# Mutating a nanobody against RsbW

The target is RsbW, a bacterial serine-protein kinase. The nanobody is modelled on a mostly helical site that mixes aliphatic and charged side chains.

Target sequence: MPSTQATRSPQRERRVVLTIPARSDYLVLTRLALAAICRAAEFELADVADLKLAVTEAAEAFMDEAPAAQRPPAAATRTLAIDFRLDRDALHIELSCPGGTGGRGLPELARAIITATVDEFDAGDDRLTLVKRLPSARV

Starting nanobody: EVQLVESGGGVVQPGGSLRLSCVASRITISFQYNAWYRQTPGNQRDWLATILRSGRTLYADSVKGRFTVSRDNAKNTVYLQMNSLRPEDTALYYCRDLLNDYWGQGTLVTVSS

Backbone model:
């Protein structure tokens, strides 16, 4: 019996880079971008919710939470870059903030949540990397 | 406005048990990612336990084996079962909706002989 099922569409790597001020006000943009990417990758709803929470916790590590009265002018606000890269096996998310002190100060809950919700997690001084495998890789 | 309401706090003897409950004040808040914290005077809130959408639970080392977090989706209620209570567990206990960052007002637990 000839077998093999036909052609799957060729897997194309997709990449979205989002750059926002490193302030909690802008995290909704990150969650919207993540939701769109997860829909294109056909993640299950539970995985999308887990990824939203994990990315939120990771991004909080870079946030500049000075009281409003002490906030510098916008020109002094650091920026957070979130690089979403989707390949055939996984979604890779890299958060970076030049000059930041990211994963070093990650709270216990944030580490526990990220570790429980994504497949790989790596924290550097100014970047955090998350990896979540695609459901189609469950073959 | 307070979005979550904790209850079940009170005074117990060391070694005793209490079950705390947390409900949403509005039906439109559907619990999916929930956590319990506690706070003693002069200190930051300490994380204790989290329950994920999947039902998987996470615990701080300080309470692992003594505290259990659970959720009843039909009642939209989150629980914290606290066993083998110690005087050090005396605190104001808060629940939190992690996805929306809602907090309750807290319920006081006092463990003393």
């Amino acid at each position: 019996m000839p077998s093999t099922q036909a052609t799957r569409s060729p897997q194309r790597e997709r990449r979205v880079v989002l750059t926002i001020p490193a302030r909690s006000d802008y995290l909704v943009l990150t969650r919207l971008a993540l939701a769109a990417i997860c829909r294109a990758a056909e993640f299950e709803l539970a995985d999308v919710a887990d990824l939203k929470l994990a990315v939120t916790e990771a991004a909080e590590a870079f946030m500049d939470e000075a009281p409003a009265a002490q906030r510098p002018p916008a020109a002094a606000t650091r920026t957070l870059a979130i690089d979403f890269r989707l390949d055939r096996d996984a979604l890779h998310i890299e958060l970076s903030c030049p000059g930041g002190t990211g994963g070093r100060g990650l709270p216990e809950l944030a580490r526990a949540i990220i570790t429980a919700t994504v497949d790989e997690f790596d924290a550097g001084d100014d970047r955090l990397t998350l990896v979540k495998r695609l459901p189609s890789a469950r073959v | 406005e307070v979005q979550l309401v904790e209850s079940g706090g009170g005074v117990v003897q060391p070694g005793g048990s209490l079950r705390l409950s947390c409900v949403a004040s509005r039906i439109t808040i559907s619990f999916q990612y929930n956590a319990w914290y506690r706070q003693t005077p002069g200190n930051q809130r300490d994380w204790l336990a989290t329950i994920l959408r999947s039902g998987r639970t996470l615990y701080a080392d300080s309470v692992k084996g003594r505290f259990t977090v659970s959720r009843d989706n039909a009642k939209n209620t989150v629980y914290l079962q606290m066993n083998s209570l110690r005087p050090e567990d005396t605190a104001l206990y808060y629940c939190r909706d992690l996805l929306n960052d809602y907090w309750g007002q807290g319920t006081l637990v006092t463990v003393s002989s």

All structures and binding changes here come from a model's prediction of each variant's interface, not from measurement. Numbering is sequential along each chain and follows no antibody scheme.

At the start, binder Y33 in CDR1 rests against target A49 and L53 and hydrogen-bonds to target D50. In CDR2, binder R53 meets target A46, binder R56 meets target A116, and binder L58 covers target A112 and I113. Framework W47 lies against target E108 and L109, with framework D61 near the like-charged E108. This design is the first baseline.

## L58I/L98R

L58I/L98R, applied to this nanobody, yields a looser predicted binder. In CDR3, L98 only grazes target L53 and I113, whereas arginine lies against L53 and forms salt bridges with target E57 and E60. Binder I58 adds target L109 to its contacts, and the pose shifts. New salt bridges evidently don't guarantee a better interface, though neither mutation can be blamed alone.

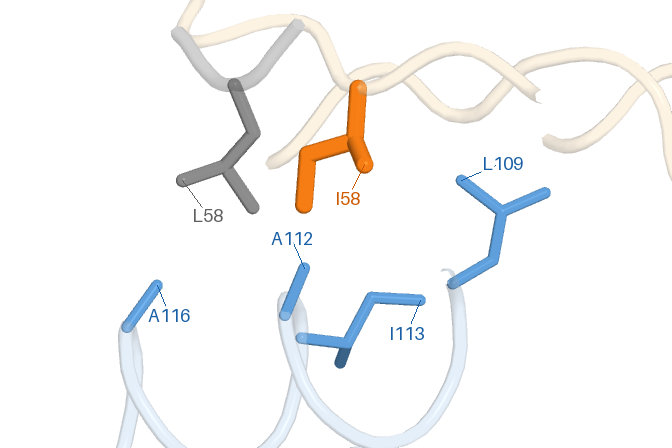
L58I beside target L109, A112, I113 and A116, with the old side chain gray, the new one orange and target residues blue. Dashes in these pictures mark polar contacts in a single prediction; the description keeps to bonds found in a majority of the models.

## L52I/L98I

Under L52I/L98I, interaction with the target is predicted to be disfavoured. Both leucines make only glancing contact, binder L52 with target A116 and T117, and binder L98 with target L53 and I113. The mutant has no reliable pose, so its contacts can't explain the loss.

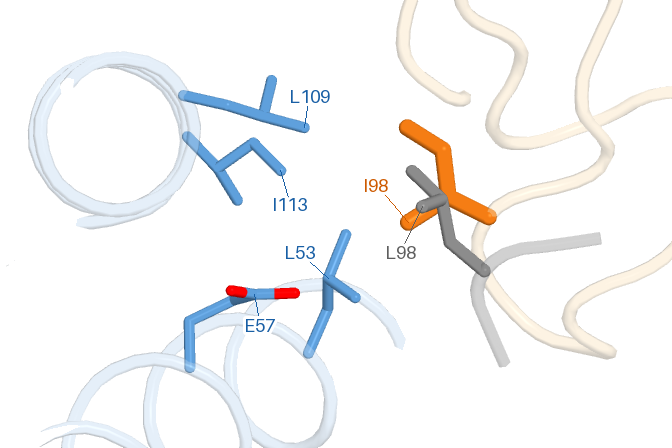
L98I near target L53, E57, L109 and I113.

## R53V

I'd call R53V a winner for predicted binding. Arginine leans on target A46, while valine has no lasting contact. The gains come elsewhere: binder W47 reaches target A112, binder D61 makes a backbone hydrogen bond with target E108, and binder L98 settles onto target L53. Removing a long side chain may let the whole nanobody seat better. R53V joins the baseline.

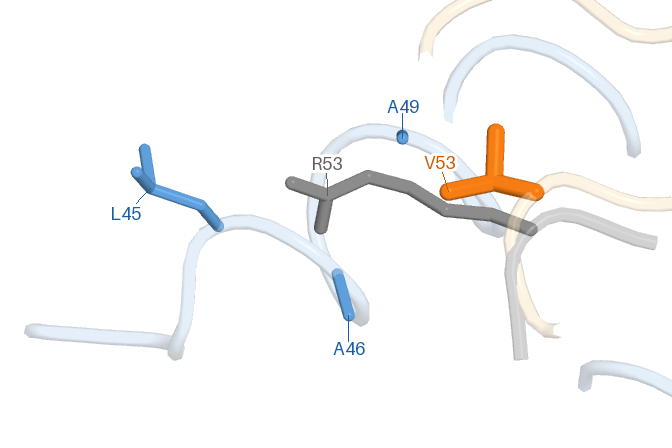
R53V near target L45, A46 and A49.

## L98Y

Quick pass on L98Y: it seems to hurt modelled binding. Tyrosine keeps leucine's contact with target L53 and adds target T56 and E57. The contacts alone don't explain the drop, although a rigid ring may fit this spot less comfortably.

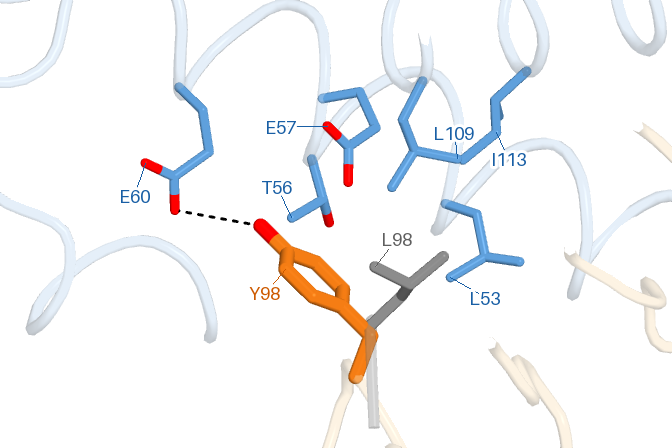
L98Y among target L53, T56, E57, E60, L109 and I113.

## L58H

L58H versus the baseline: a large predicted advantage to the baseline. Leucine covers target A112, I113 and A116, and with histidine the complex can't be placed with confidence. This nonpolar patch probably offers a polar ring little in return for shedding its water.

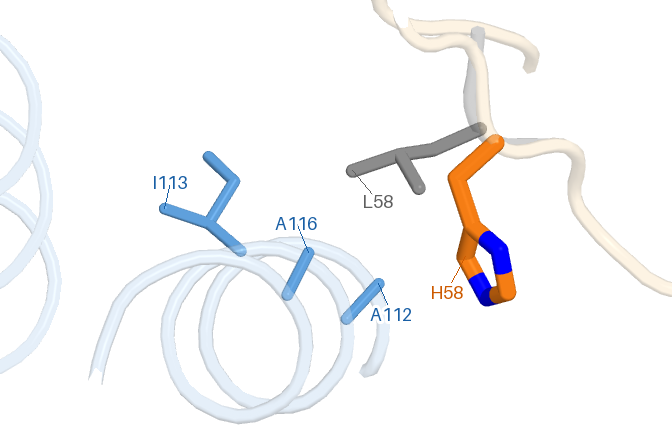
L58H, overlaid on the earlier design's pose, beside target A112, I113 and A116.

## L99Q

L99Q yields a binder predicted to be about equivalent to the baseline. This CDR3 leucine touches target R31, K52 and L53, while glutamine holds no consistent contact. That packing apparently contributes little in this background. The baseline keeps leucine.

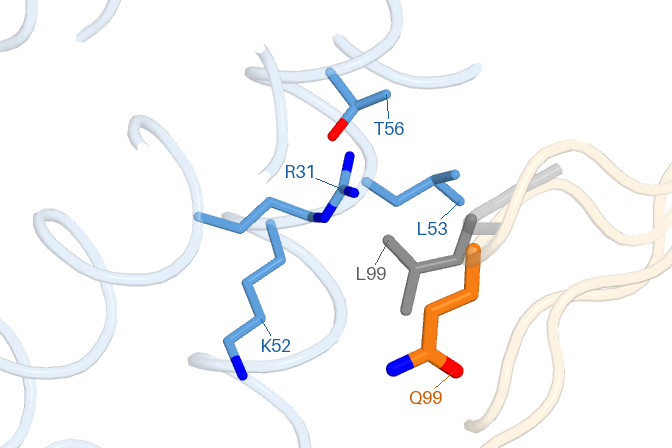
L99Q near target R31, K52, L53 and T56.

## L52Y

With L52Y, the interaction is expected to be strongly disfavoured. Binder L52 only brushes target L53, A116 and T117, yet tyrosine leaves no dependable pose. My inference is that light contact doesn't mean there is room for an aromatic ring.

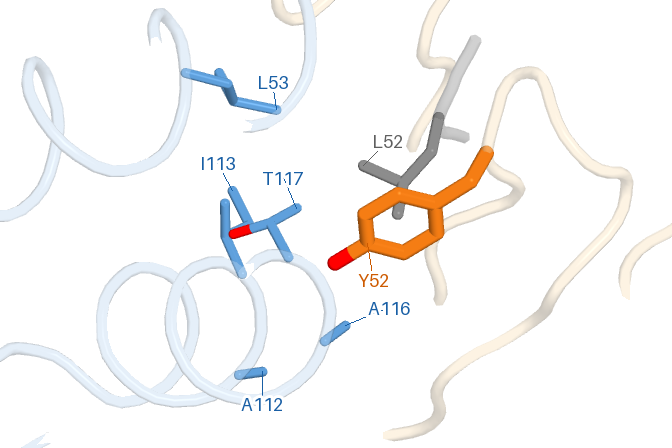
L52Y among target L53, A112, I113, A116 and T117.

## Y33I/T50R

I'd call Y33I/T50R a heavy loser in the prediction. Binder Y33 hydrogen-bonds to the backbone of target A49 and D50 and to the D50 side chain, while binder T50 just reaches target L109. No trustworthy pose emerges for the mutant. Isoleucine's side chain can't make those bonds, and arginine may crowd the interface, but the effects can't be separated.

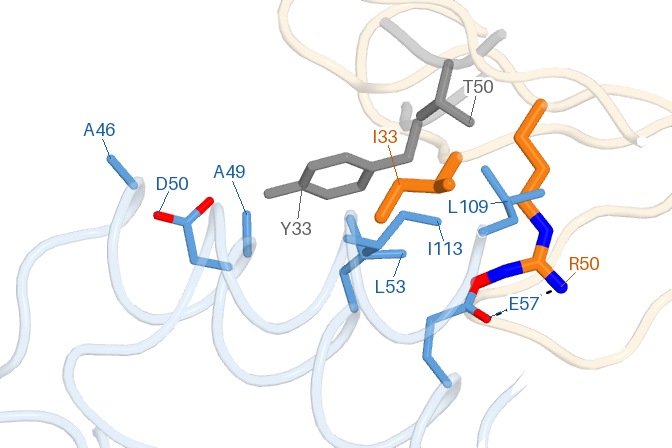
Y33I/T50R with target A49, D50, L53, E57 and L109.

## L99I

At a glance, L99I seems neutral for computed binding. Isoleucine keeps target L53 but lets go of target R31 and K52, again suggesting a tolerant position. Leucine stays.

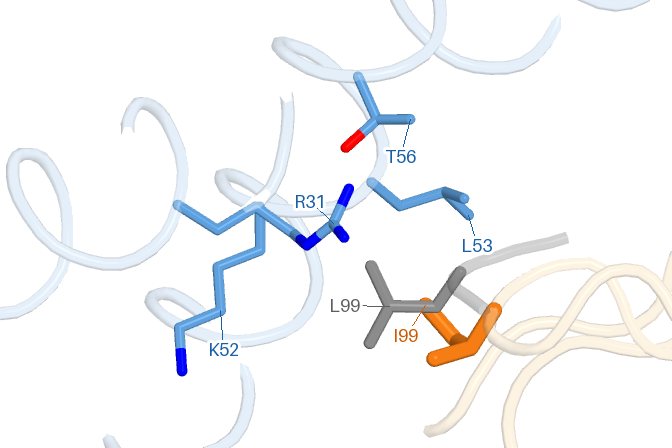
L99I near target R31, K52, L53 and T56.

## V53A/R56K

V53A/R56K against the baseline: the predicted advantage goes to the mutant. Where valine had no stable partner, binder A53 makes a backbone hydrogen bond with target D50. That aspartate also gains packing from binder L52 and hydrogen bonds from the backbone and side chain of binder S54. Binder K56 trades arginine's packing on target A116 for a hydrogen bond to its backbone.

Alanine plausibly lets CDR2 close around the carboxylate, but either mutation could be responsible for the gain. Both are carried forward.

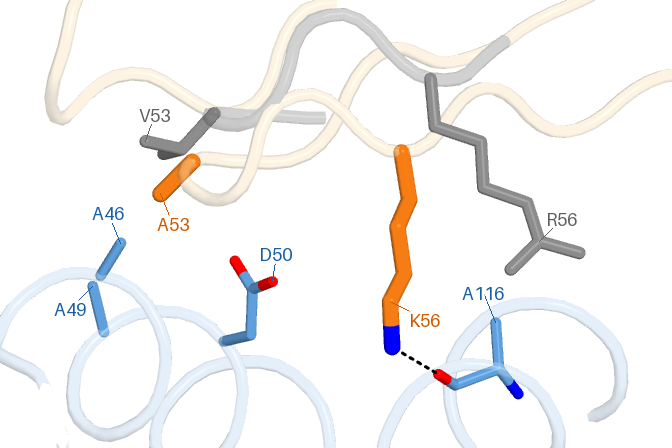
V53A/R56K with target A46, A49, D50 and A116.

## L99M

Applied here, L99M yields about the same predicted binding as the baseline. Contact moves from target R31 to target L53, and binder D61 loses its backbone hydrogen bond with target E108. The baseline is unchanged.

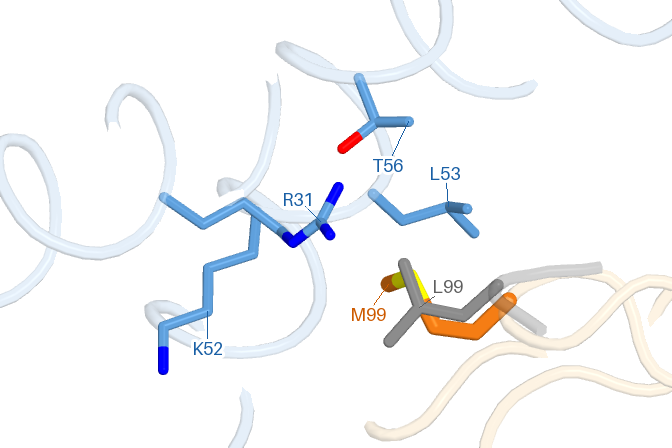
L99M near target R31, K52, L53 and T56.

## S54N

Under S54N, the modelled interaction is disfavoured. Serine's hydrogen bonds to target D50 disappear, as do the contacts of binder L52 and A53 with that residue. An added bond from binder Y33 to target D50 doesn't make up the difference. Asparagine is also polar, so serine's size and geometry are probably what matter.

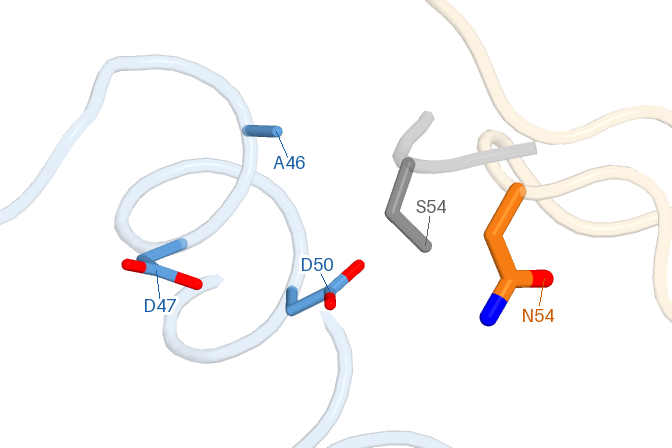
S54N near target A46, D47 and D50.

## K56F

I'd call K56F a big loser for predicted binding. Phenylalanine can't reproduce lysine's hydrogen bond to the backbone of target A116 and merely skims that residue. Binder D61 also loses touch with target E108. The position seems to suit a flexible hydrogen-bond donor.

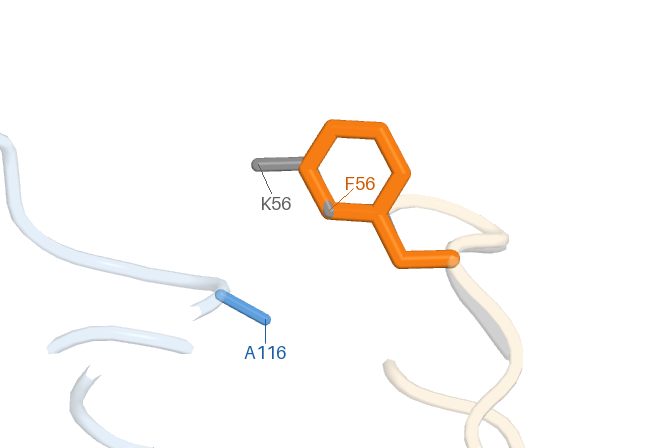
K56F beside target A116.

## L52F/A53R

Quick read on L52F/A53R: it seems to hurt computed binding badly. Binder residue 52 leaves target D50 for target A112, I113 and A116. Binder R53 replaces alanine's backbone bond with a salt bridge to target D50, but also approaches the positive target K132. The pose shifts, costing binder Y33 its bond to target A49 and binder W47 its contact with target E108. Either mutation may contribute, as L52Y and R53V each argue against bulk here.

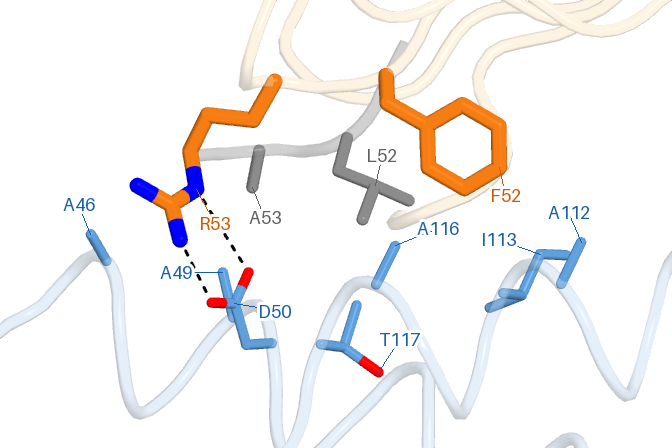
L52F/A53R with target A46, D50, A112, I113 and A116.

## Y33H

Y33H versus the baseline: advantage to the mutant in predicted binding. Histidine still lies against target A49, D50 and L53 and bonds to the A49 backbone, though no longer to that of D50. Binder F31 gains target L45 and binder L99 gains target L53 and T56, while binder T50 leaves target L109. The smaller ring may let its neighbours come closer. Y33H enters the baseline.

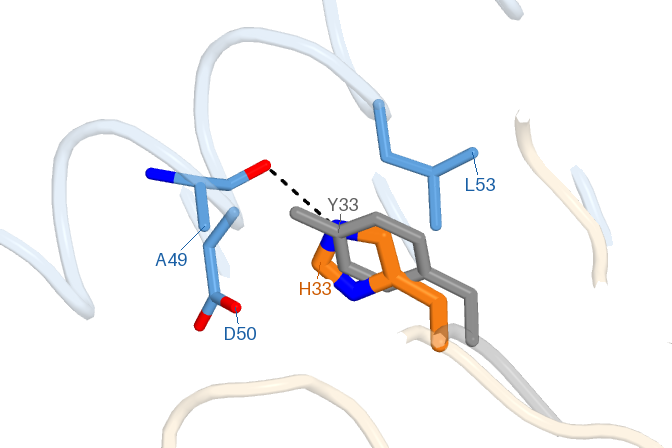
Y33H beside target A49, D50 and L53.

## L58I/L99M

L58I/L99M, applied to this baseline, yields a tighter predicted binder. Binder I58 covers target A112 and I113 just as leucine does. Binder M99 keeps target R31 and L53 and swaps target T56 for K52. Such small changes don't clearly explain the gain. L99M alone was neutral and L58I was part of a losing pair, but both in other backgrounds, so neither gets sole credit. Both are kept.

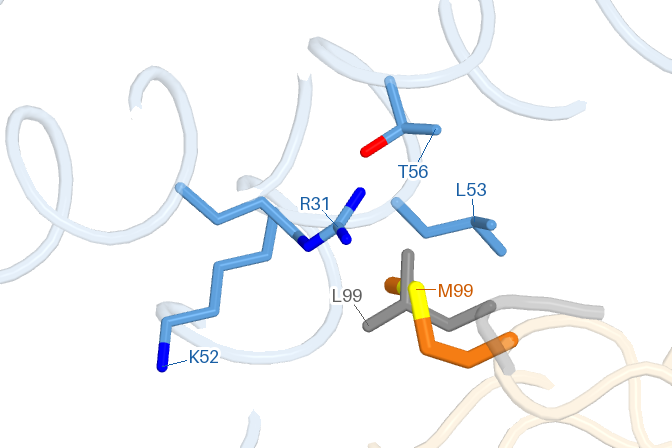
L99M with target R31, K52, L53 and T56.

## What RsbW wants from a binder

The best design overall is Y33H/R53A/R56K/L58I/L99M. It has a confidently modelled interface and is predicted to bind far better than the start.

Final sequence: EVQLVESGGGVVQPGGSLRLSCVASRITISFQHNAWYRQTPGNQRDWLATILASGKTIYADSVKGRFTVSRDNAKNTVYLQMNSLRPEDTALYYCRDLMNDYWGQGTLVTVSS

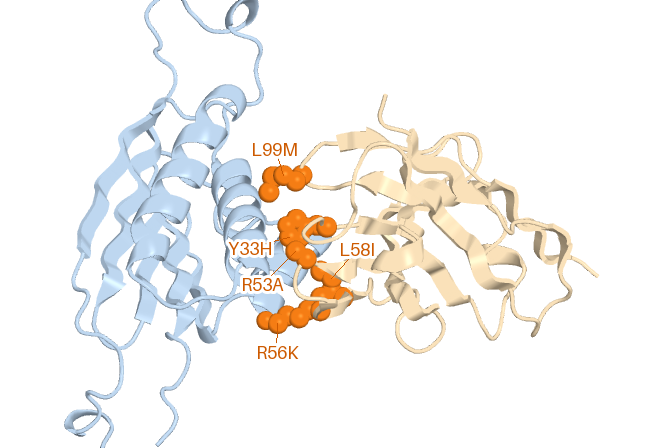
The whole final complex, with the target pale blue, the binder pale orange and side chains that differ from the start as orange spheres.

The predictions favour a compact CDR2 around target D50, with leucine at binder position 52, a small residue at 53 and serine at 54. Alongside it, binder position 33 does best with a hydrogen-bonding ring against target A49 and L53, histidine ahead of tyrosine.

On the other side of the site, they favour an aliphatic residue at binder 58 over target A112 and I113, and a donor such as lysine at binder 56 for the backbone of target A116. Framework W47 covers target E108 and L109, though it was never varied. In CDR3, leucine is the best residue tried at 98, while 99 is forgiving.

The changes to avoid in the binder, by these predictions, are aromatic rings at 52, 56 and 98, histidine at 58, arginine at 53 and asparagine at 54. Be wary too of salt bridges that come with a shifted pose, since both such mutants are predicted to bind worse.